Reshaping a nanobody against a TonB C-terminal domain

The surface covered by this nanobody lay on a TonB C-terminal domain-containing protein from Oxalobacteraceae. It comprised a loop rich in proline and leucine, strands bearing aliphatic side chains, and several arginines. Nothing was tested at the bench: all structures and effects on binding were computed.

Target sequence: MERTPPRTPAAIQLAANIDAYKSLAAQQIMAANGAYTFNGRLPPLLPAIVVLDLSVGPDGELKSVRVHRSRDSEASAAALAAVRRVQELFPPAAHLMHRHARTFDFSETFLFNEQYRFQLRTLSGPQ

Starting nanobody: QVQLQESGGGLVQAGGSLRLSCAASGTTVSDEHFGWYRQAPGKEREFVATIYWIGLTQYADSVKGRFTISRDNAKNTVYLQMNSLKPEDTAVYYCAVADFFSPEWQYWGQGTQVTVSS

Here is the predicted structure of the unmutated complex.
Amino acid sequence: MERTPPRTPAAIQLAANIDAYKSLAAQQIMAANGAYTFNGRLPPLLPAIVVLDLSVGPDGELKSVRVHRSRDSEASAAALAAVRRVQELFPPAAHLMHRHARTFDFSETFLFNEQYRFQLRTLSGPQ
Amino acid sequence: QVQLQESGGGLVQAGGSLRLSCAASGTTVSDEHFGWYRQAPGKEREFVATIYWIGLTQYADSVKGRFTISRDNAKNTVYLQMNSLKPEDTAVYYCAVADFFSPEWQYWGQGTQVTVSS
């Protein structure tokens, strides 16, 4: 039996749109994973890329996280663990949800270097 | 088995544009990582751009905003659109492919010459 404490609310600012929501969620993931990230430019060839699908409730409770696409099982495990390290609720989502939806669904892409440290695509866009 | 054929190089005046093509066989461009590298005489091979299997792109600082890597899955071809060309872009341009797990580029094309006159 896992004894996981309840998630506490984050300091709340409502996201204006889906892109802002994903940015806030990505920032929470980065904040929970300081030892597992890297800074600076992406290397010319990334050793692993993992796409996760996340579902949250109207109040930001993580309902599920699943690997959507990956070719590296170690990176997949690291990405799932990184999302699960977030101790706070994700941002409130009710105002962005369609009527009758039970979850707000979004994806995030983990970009791993050779040391299995990551950046998130939402915060590391190509320029 | 994997073969990469570059085309589209040539002589162009500074400020001009070229589009390089890398036709792939023996692999599927949407399933692997593809890159463009270049090598000027007397210099080491230099990274230009990457497109990853998921569609994410990356560029060397020297080409950001001027070059665009893309792909056409129906033609199994990767492209490098080069705009605002400068004499310092003169080089042989190589296409490369790396599979899912490889930390290294596994196959290279033979290269196509780009010459930018001032």

Residues are numbered sequentially along each chain, without an antibody scheme. At the start, the binder's CDR2 met the target loop from Leu42 to Leu46 and the strands carrying Ile49 and Leu111, while CDR1 and CDR3 reached target Leu45 and Arg71. Each variant was built on, and compared with, the best design so far, called the working design.

1. Leu56→Tyr altered a CDR2 residue that rested against target Leu111 and Arg121. For this binder, the mutation was predicted to hinder binding, and it was dropped. The variant could not be placed reliably on the target, so its contacts were unknown. A rigid phenol ring may have been too large for the space that leucine filled.

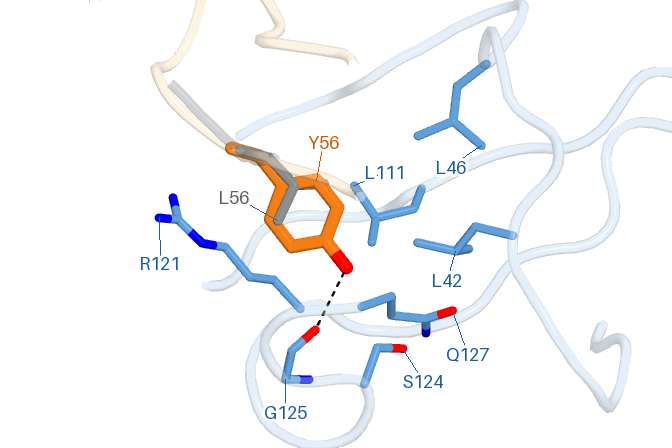
Leu56→Tyr, with the old side chain in gray, the new one in orange, and target residues including Leu111 and Arg121 in blue. These views use one predicted model apiece and draw its polar contacts as dashes; a bond that most other predictions lack is treated as absent in the text.

2. Tyr52→Asp replaced a CDR2 ring that lay against target Leu45, Leu46 and Ile49 and hydrogen-bonded to the backbone of Pro43, Pro44 and Leu46. Predicted binding stayed about level, and the working design was unchanged. Aspartate kept only the Ile49 contact, but binder Asp31 gained a salt bridge to target Arg69, and binder Trp53 reached Ile49. These gains may have offset the loss of the ring.

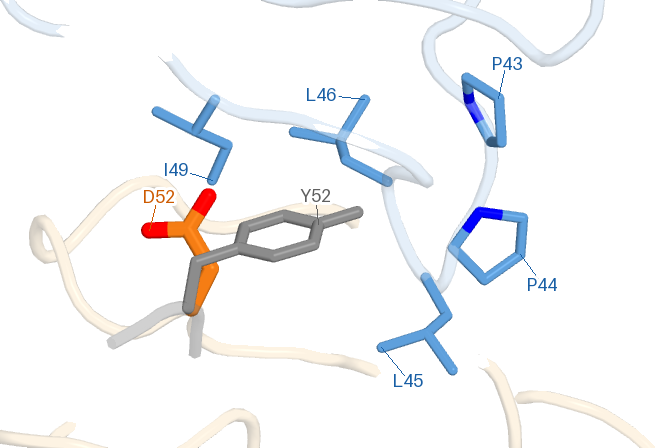
Tyr52→Asp beside target Pro43 to Leu46 and Ile49.

3. Ile54→Gln changed a CDR2 side chain that sat on the target's strand residues Ile49 and Val51. If this mutation were made, binding would probably be compromised, according to the prediction, so isoleucine stayed. No dependable bound structure emerged. An amide would plausibly have given up water on this nonpolar patch without finding hydrogen bonds in return.

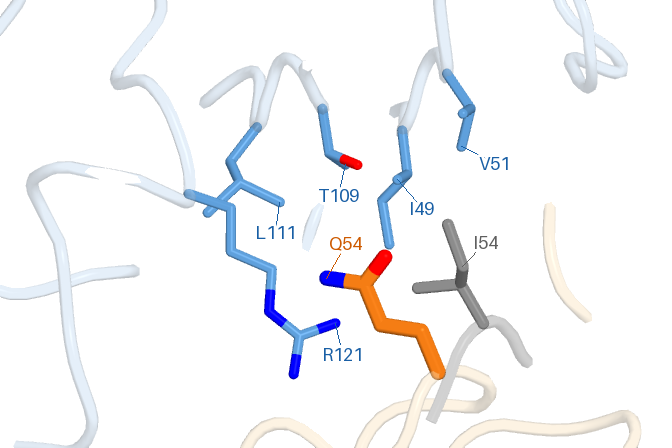
Ile54→Gln near target Ile49, Val51 and Thr109.

4. Ile54→Leu was paired with Gly55→Glu in CDR2, where isoleucine touched target Ile49 and Val51 and glycine only grazed target Arg121. With both mutations, computed binding came out weaker than for the working design, and neither was kept. The variant's position on the target was uncertain. Leucine's different branching or the loss of glycine's backbone freedom could have disturbed the loop, but the effects could not be separated.

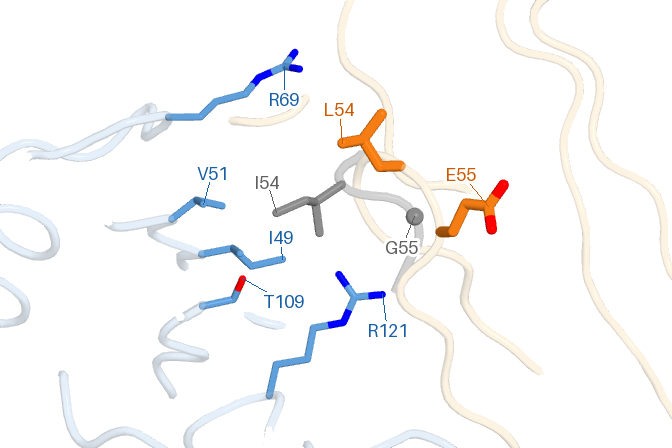
Ile54→Leu and Gly55→Glu, laid onto the earlier design's pose, near target Ile49, Val51 and Arg121.

5. Tyr52→Ala in CDR2 came with Phe101→Gln in CDR3. The tyrosine had engaged target Pro43 to Leu46 and Ile49, and the phenylalanine had leaned on target Arg71. The pair was predicted to help binding, and this variant became the working design. Ala52 merely brushed Ile49, and Gln101 scarcely reached Arg71. Binder Thr50 settled against target Pro44, while binder Gln58 lost its hydrogen bond to the backbone of target Leu42. These mostly reduced contacts did not explain the gain.

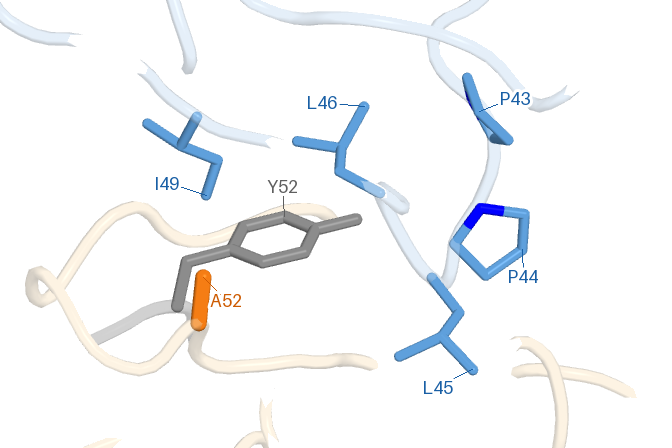
Tyr52→Ala beside target Leu45, Leu46 and Ile49.

6. Ala52→Tyr restored the ring where alanine had hardly met target Ile49, leaving binder Gln101 in place. Modelled binding dropped, so alanine was retained. Tyrosine again contacted target Leu45, Leu46 and Ile49 and bonded to the backbone of Pro44 and Leu46, but binder Thr50 no longer rested on Pro44. This single mutation showed that alanine itself was preferred in this background, perhaps because it let neighboring residues sit closer to the target loop.

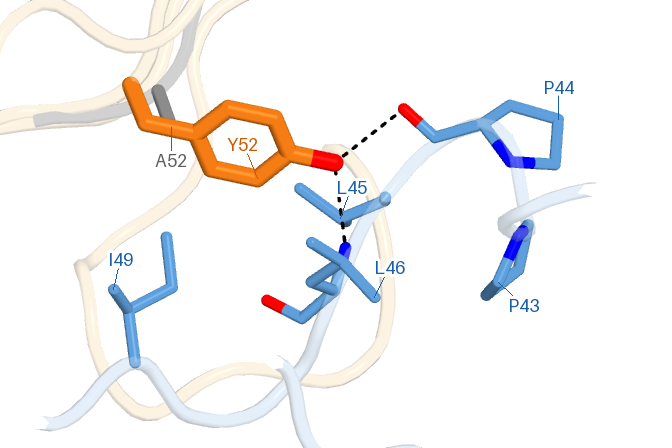
Ala52→Tyr with target Pro43 to Leu46 and Ile49.

7. Thr57→Leu changed a CDR2 residue with no consistent target contact, and Ala98→Lys changed a CDR3 residue lying against target Leu45. If both were made, binding would be expected to suffer, and the pair was set aside. No trustworthy complex was obtained. A long, charged lysine may have fitted poorly where a methyl group had met leucine, although the mutation at position 57 could also have contributed.

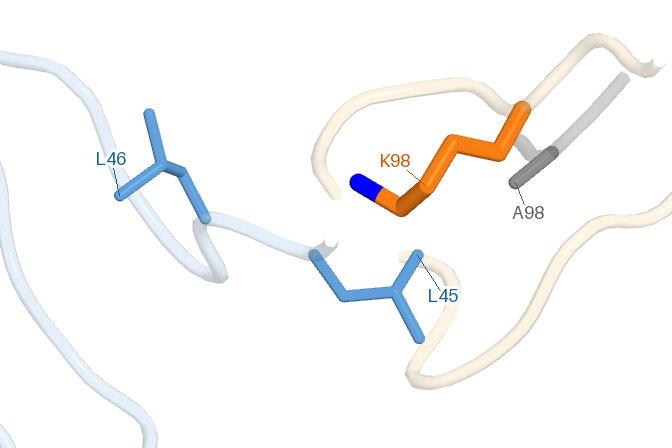
Ala98→Lys next to target Leu45 and Leu46.

8. Ile54→Asn put a short amide at a CDR2 position that now touched target Ile49 and Arg69. Predicted binding came out far weaker than for the working design, which kept isoleucine. The binder had no well-defined placement. Together with the glutamine variant, this suggested that the surface around target Ile49 needed a nonpolar partner at position 54.

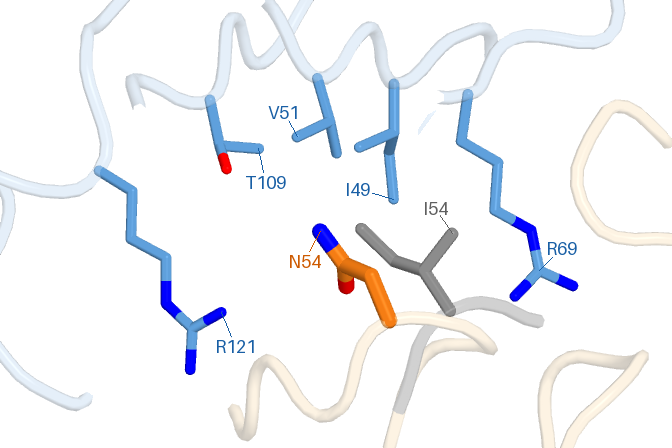
Ile54→Asn near target Ile49, Val51 and Arg69.

9. Phe100→Gln and Pro103→Arg were made together in CDR3. Phenylalanine had lain against target Arg71, while proline had only skimmed target Leu45 and Glu114. For this binder, the pair was computed to help binding, and both were carried forward. Gln100 stayed against Arg71 and added a hydrogen bond to it, whereas Arg103 made glancing contact with target Leu45, Glu114 and Tyr116. Binder Trp53 shifted from target Ser70 and Arg71 toward Ile49, and binder Asp31 lost its salt bridge to Arg71. The new hydrogen bond or a positive charge near Glu114 may have helped, but neither mutation was tested alone.

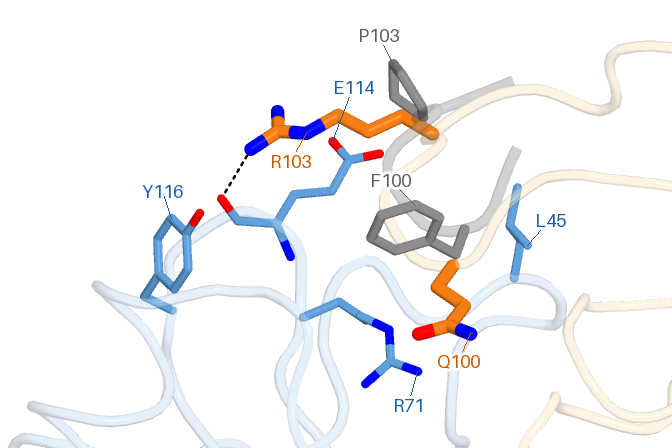
Phe100→Gln and Pro103→Arg with target Leu45, Arg71, Glu114 and Tyr116.

10. Leu56→Ser shortened the CDR2 side chain that touched target Leu111 and Arg121. Predicted binding fell steeply, and leucine stayed. Serine still met Arg121 but no longer reached Leu111. A small hydroxyl side chain probably left unfilled the hydrophobic space that leucine had matched.

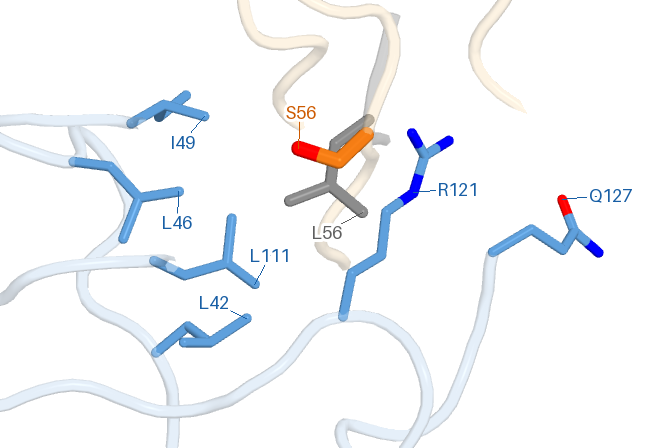
Leu56→Ser among target Leu42, Leu46, Leu111 and Arg121.

11. Gln58→Asn removed a methylene from a CDR2 residue that lay on target Leu42 and hydrogen-bonded to the backbone of Pro43 and Pro44. The prediction was that binding would probably improve, and Asn58 joined the working design. It formed hydrogen bonds to target Arg41 and the backbone of Leu42 and Pro43, and it touched target Gln127. Contact with target Arg121 passed from binder Leu56 to Ile54. The shorter, less flexible amide may have lined up better with the backbone of the target loop.

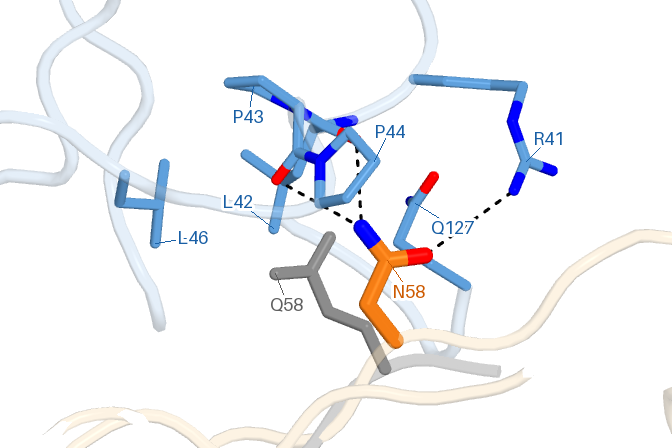
Gln58→Asn beside target Arg41, Leu42, Pro43, Pro44 and Gln127.

12. Ile54→Val trimmed the CDR2 side chain then resting on target Ile49 and Arg121. With valine, modelled binding came out stronger than for the working design, and the mutation was adopted. Val54 held on to Ile49, and its backbone formed a hydrogen bond to Arg121. Unlike glutamine, asparagine or leucine, valine preserved both the nonpolar character and the beta branching of isoleucine, and its smaller size may have let the backbone approach the arginine.

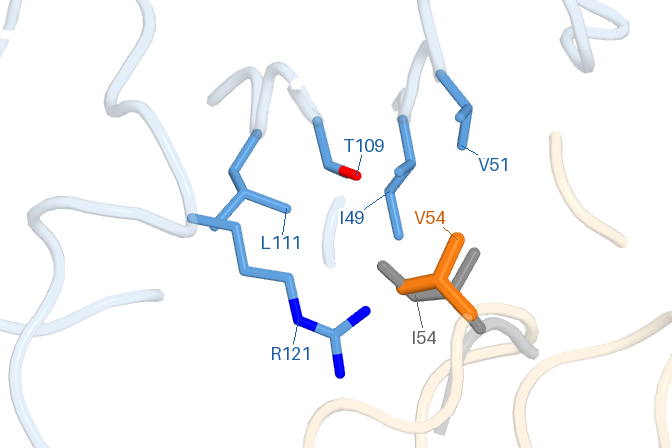
Ile54→Val near target Ile49, Thr109 and Arg121.

13. His33→Leu replaced a CDR1 residue that touched target Leu45 and hydrogen-bonded to the backbone of Leu46. The mutation was predicted to hinder binding severely and was discarded. Leucine kept the Leu45 contact, but its side chain could not make the hydrogen bond. Binder Thr50 and Asn58 also lost their bonds to the backbone of target Pro44 and Pro43, respectively, and binder Ala98 came away from Leu45. A new salt bridge from binder Arg103 to target Asp72 did not compensate. Histidine seemed to help hold the target loop in register with its other partners.

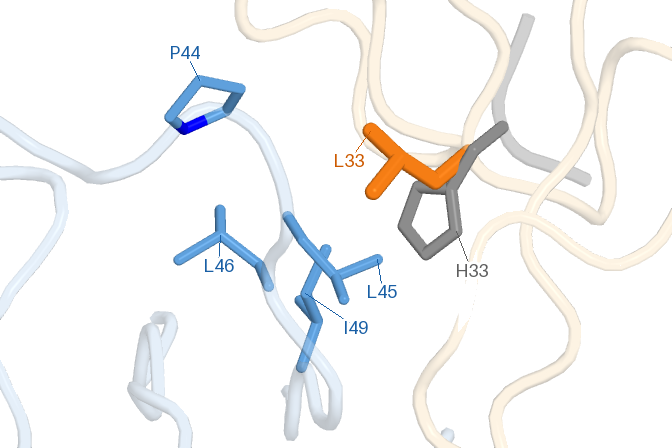
His33→Leu against target Pro44, Leu45, Leu46 and Ile49.

14. Gly55→Val and Leu56→Trp enlarged adjacent CDR2 residues. Glycine had been just within reach of target Arg121, and leucine had contacted target Leu111 and Arg121. Given these mutations, computed binding dropped sharply, and both were rejected. Tryptophan spread over target Leu42, Leu46, Leu111 and Arg121, and the backbone hydrogen bond to Arg121 moved from binder Val54 to Val55. The broader contacts did not account for the loss. Crowding by the indole or strain from replacing glycine were both possible causes.

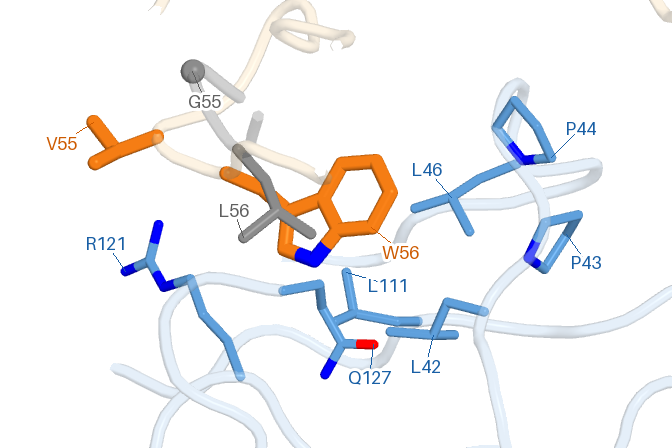
Gly55→Val and Leu56→Trp among target Leu42, Leu46, Leu111 and Arg121.

15. Gln100→Glu placed a negative charge on the CDR3 residue lying against target Arg71. If it were made, binding would be expected to weaken, so glutamine remained. Glutamate still touched Arg71 but formed no salt bridge with it. The carboxylate may have paid the cost of shedding water without the geometry needed to pair with the arginine.

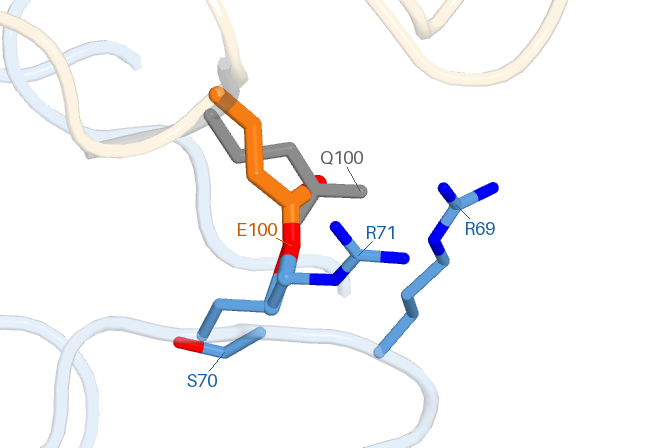
Gln100→Glu near target Arg69, Ser70 and Arg71.

16. Gln101→Asp changed the next CDR3 residue, which rested on target Arg71 and hydrogen-bonded to its backbone. Predicted binding came out about equal to that of the working design, which kept glutamine. Aspartate lost the hydrogen bond and only grazed target Pro47 and Arg71. The lost interactions may have been worth little, or general attraction to the arginine may have made up for them.

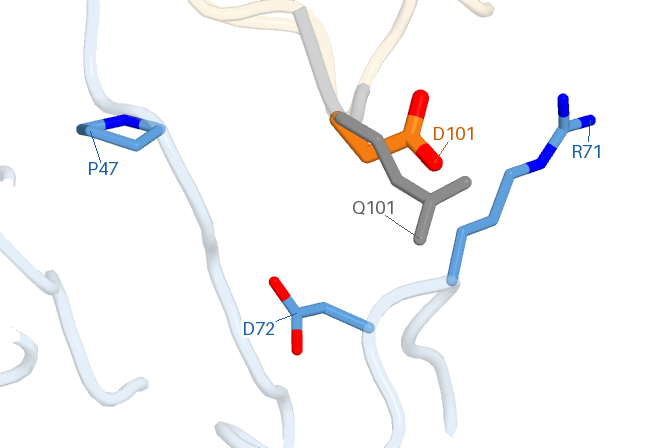
Gln101→Asp near target Pro47, Arg71 and Asp72.

17. Leu56→Asp introduced an acid where the CDR2 leucine met target Leu111 and Arg121. For this binder, it was predicted to hinder binding greatly and was not kept. Aspartate formed a salt bridge with Arg121 but gave up Leu111. Binder Val54 also lost its backbone bond to Arg121, and binder Gln101 no longer leaned on target Arg71. As with serine, the loss of a fitted hydrophobic contact probably dominated, even with an ion pair in exchange.

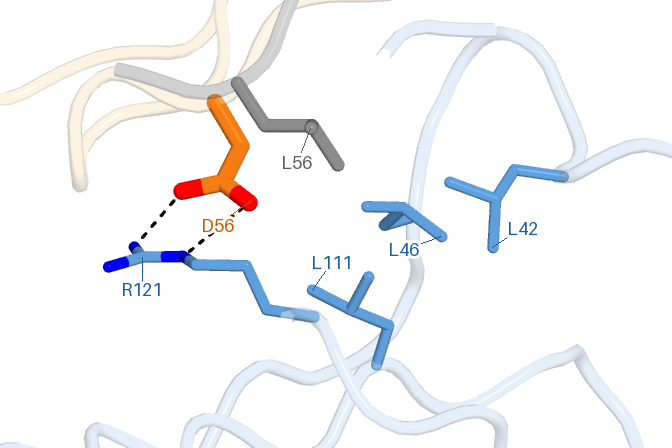
Leu56→Asp with target Leu42, Leu46, Leu111 and Arg121.

18. Ala52→Tyr repeated the CDR2 mutation of variant 6 in a working design since changed at positions 54, 58, 100 and 103. Alanine still made only faint contact with target Ile49. Predicted binding rose, and tyrosine was adopted. It hydrogen-bonded to the backbone of target Pro43 and lay against Pro44, Leu45, Leu46 and Ile49. Binder Gln101 gained a hydrogen bond to target Asp72, and binder Arg103 settled against target Glu114. This time binder Thr50 kept its contact with Pro44, so the intervening mutations may have let the ring fit without displacing its neighbors.

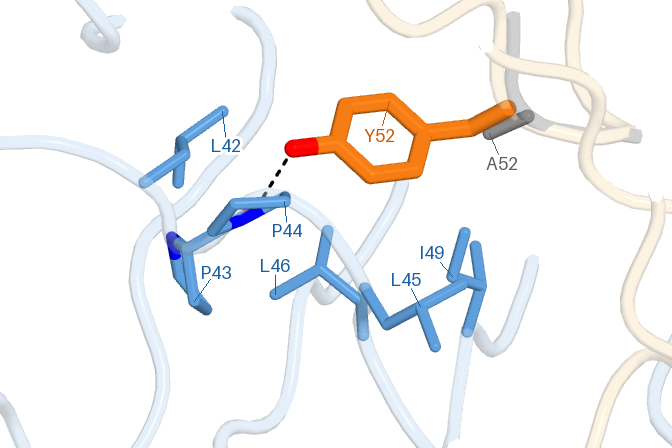
Ala52→Tyr alongside target Leu42 to Leu46 and Ile49.

Variant 18 was the best design overall, with a confidently modelled interface and predicted binding far better than at the start. It carried Ile54→Val, Gln58→Asn, Phe100→Gln, Phe101→Gln and Pro103→Arg, with position 52 back at its original tyrosine.

Final nanobody: QVQLQESGGGLVQAGGSLRLSCAASGTTVSDEHFGWYRQAPGKEREFVATIYWVGLTNYADSVKGRFTISRDNAKNTVYLQMNSLKPEDTAVYYCAVADQQSREWQYWGQGTQVTVSS

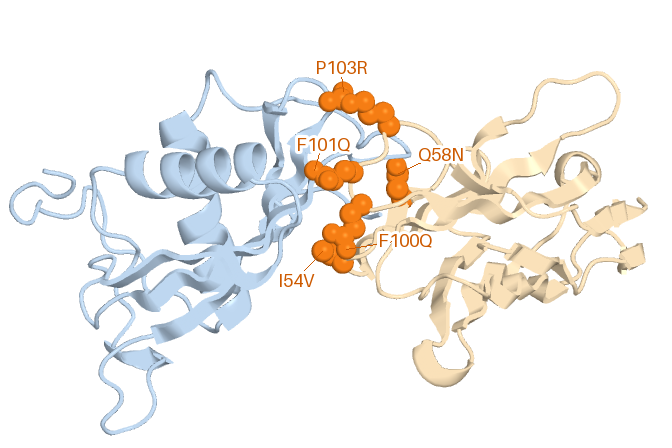
The whole final complex, with the target in pale blue, the binder in pale orange, and side chains that differ from the start as orange spheres.

Taken together, the predictions favored a binder that met the target loop from Leu42 to Leu46 with both hydrogen bonds and nonpolar cover. Binder His33, Thr50, Tyr52 and Asn58 bonded to its backbone, while Phe47 covered target Pro44, and Ala98 and Trp105 covered target Leu45. Position 33 did much better with a hydrogen-bonding histidine than with leucine, and position 58 preferred the shorter amide. Position 52 depended on its surroundings, with alanine favored in one background and tyrosine in another.

On the target's strands, the predictions favored aliphatic side chains of closely matched size: a beta-branched valine at binder position 54 against target Ile49, and leucine at position 56 against target Leu111. In CDR3, they supported neutral glutamines at 100 and 101 beside target Arg71 and an arginine at 103 beside target Glu114, although each arrived as part of a pair and aspartate served about as well at 101. They disfavored polar side chains at 54 and 56, aromatic bulk at 56, and acids at 56 or 100 despite the nearby target arginines. Replacing binder Gly55 or Ala98 also went with weaker predicted binding, though only in combination with other mutations.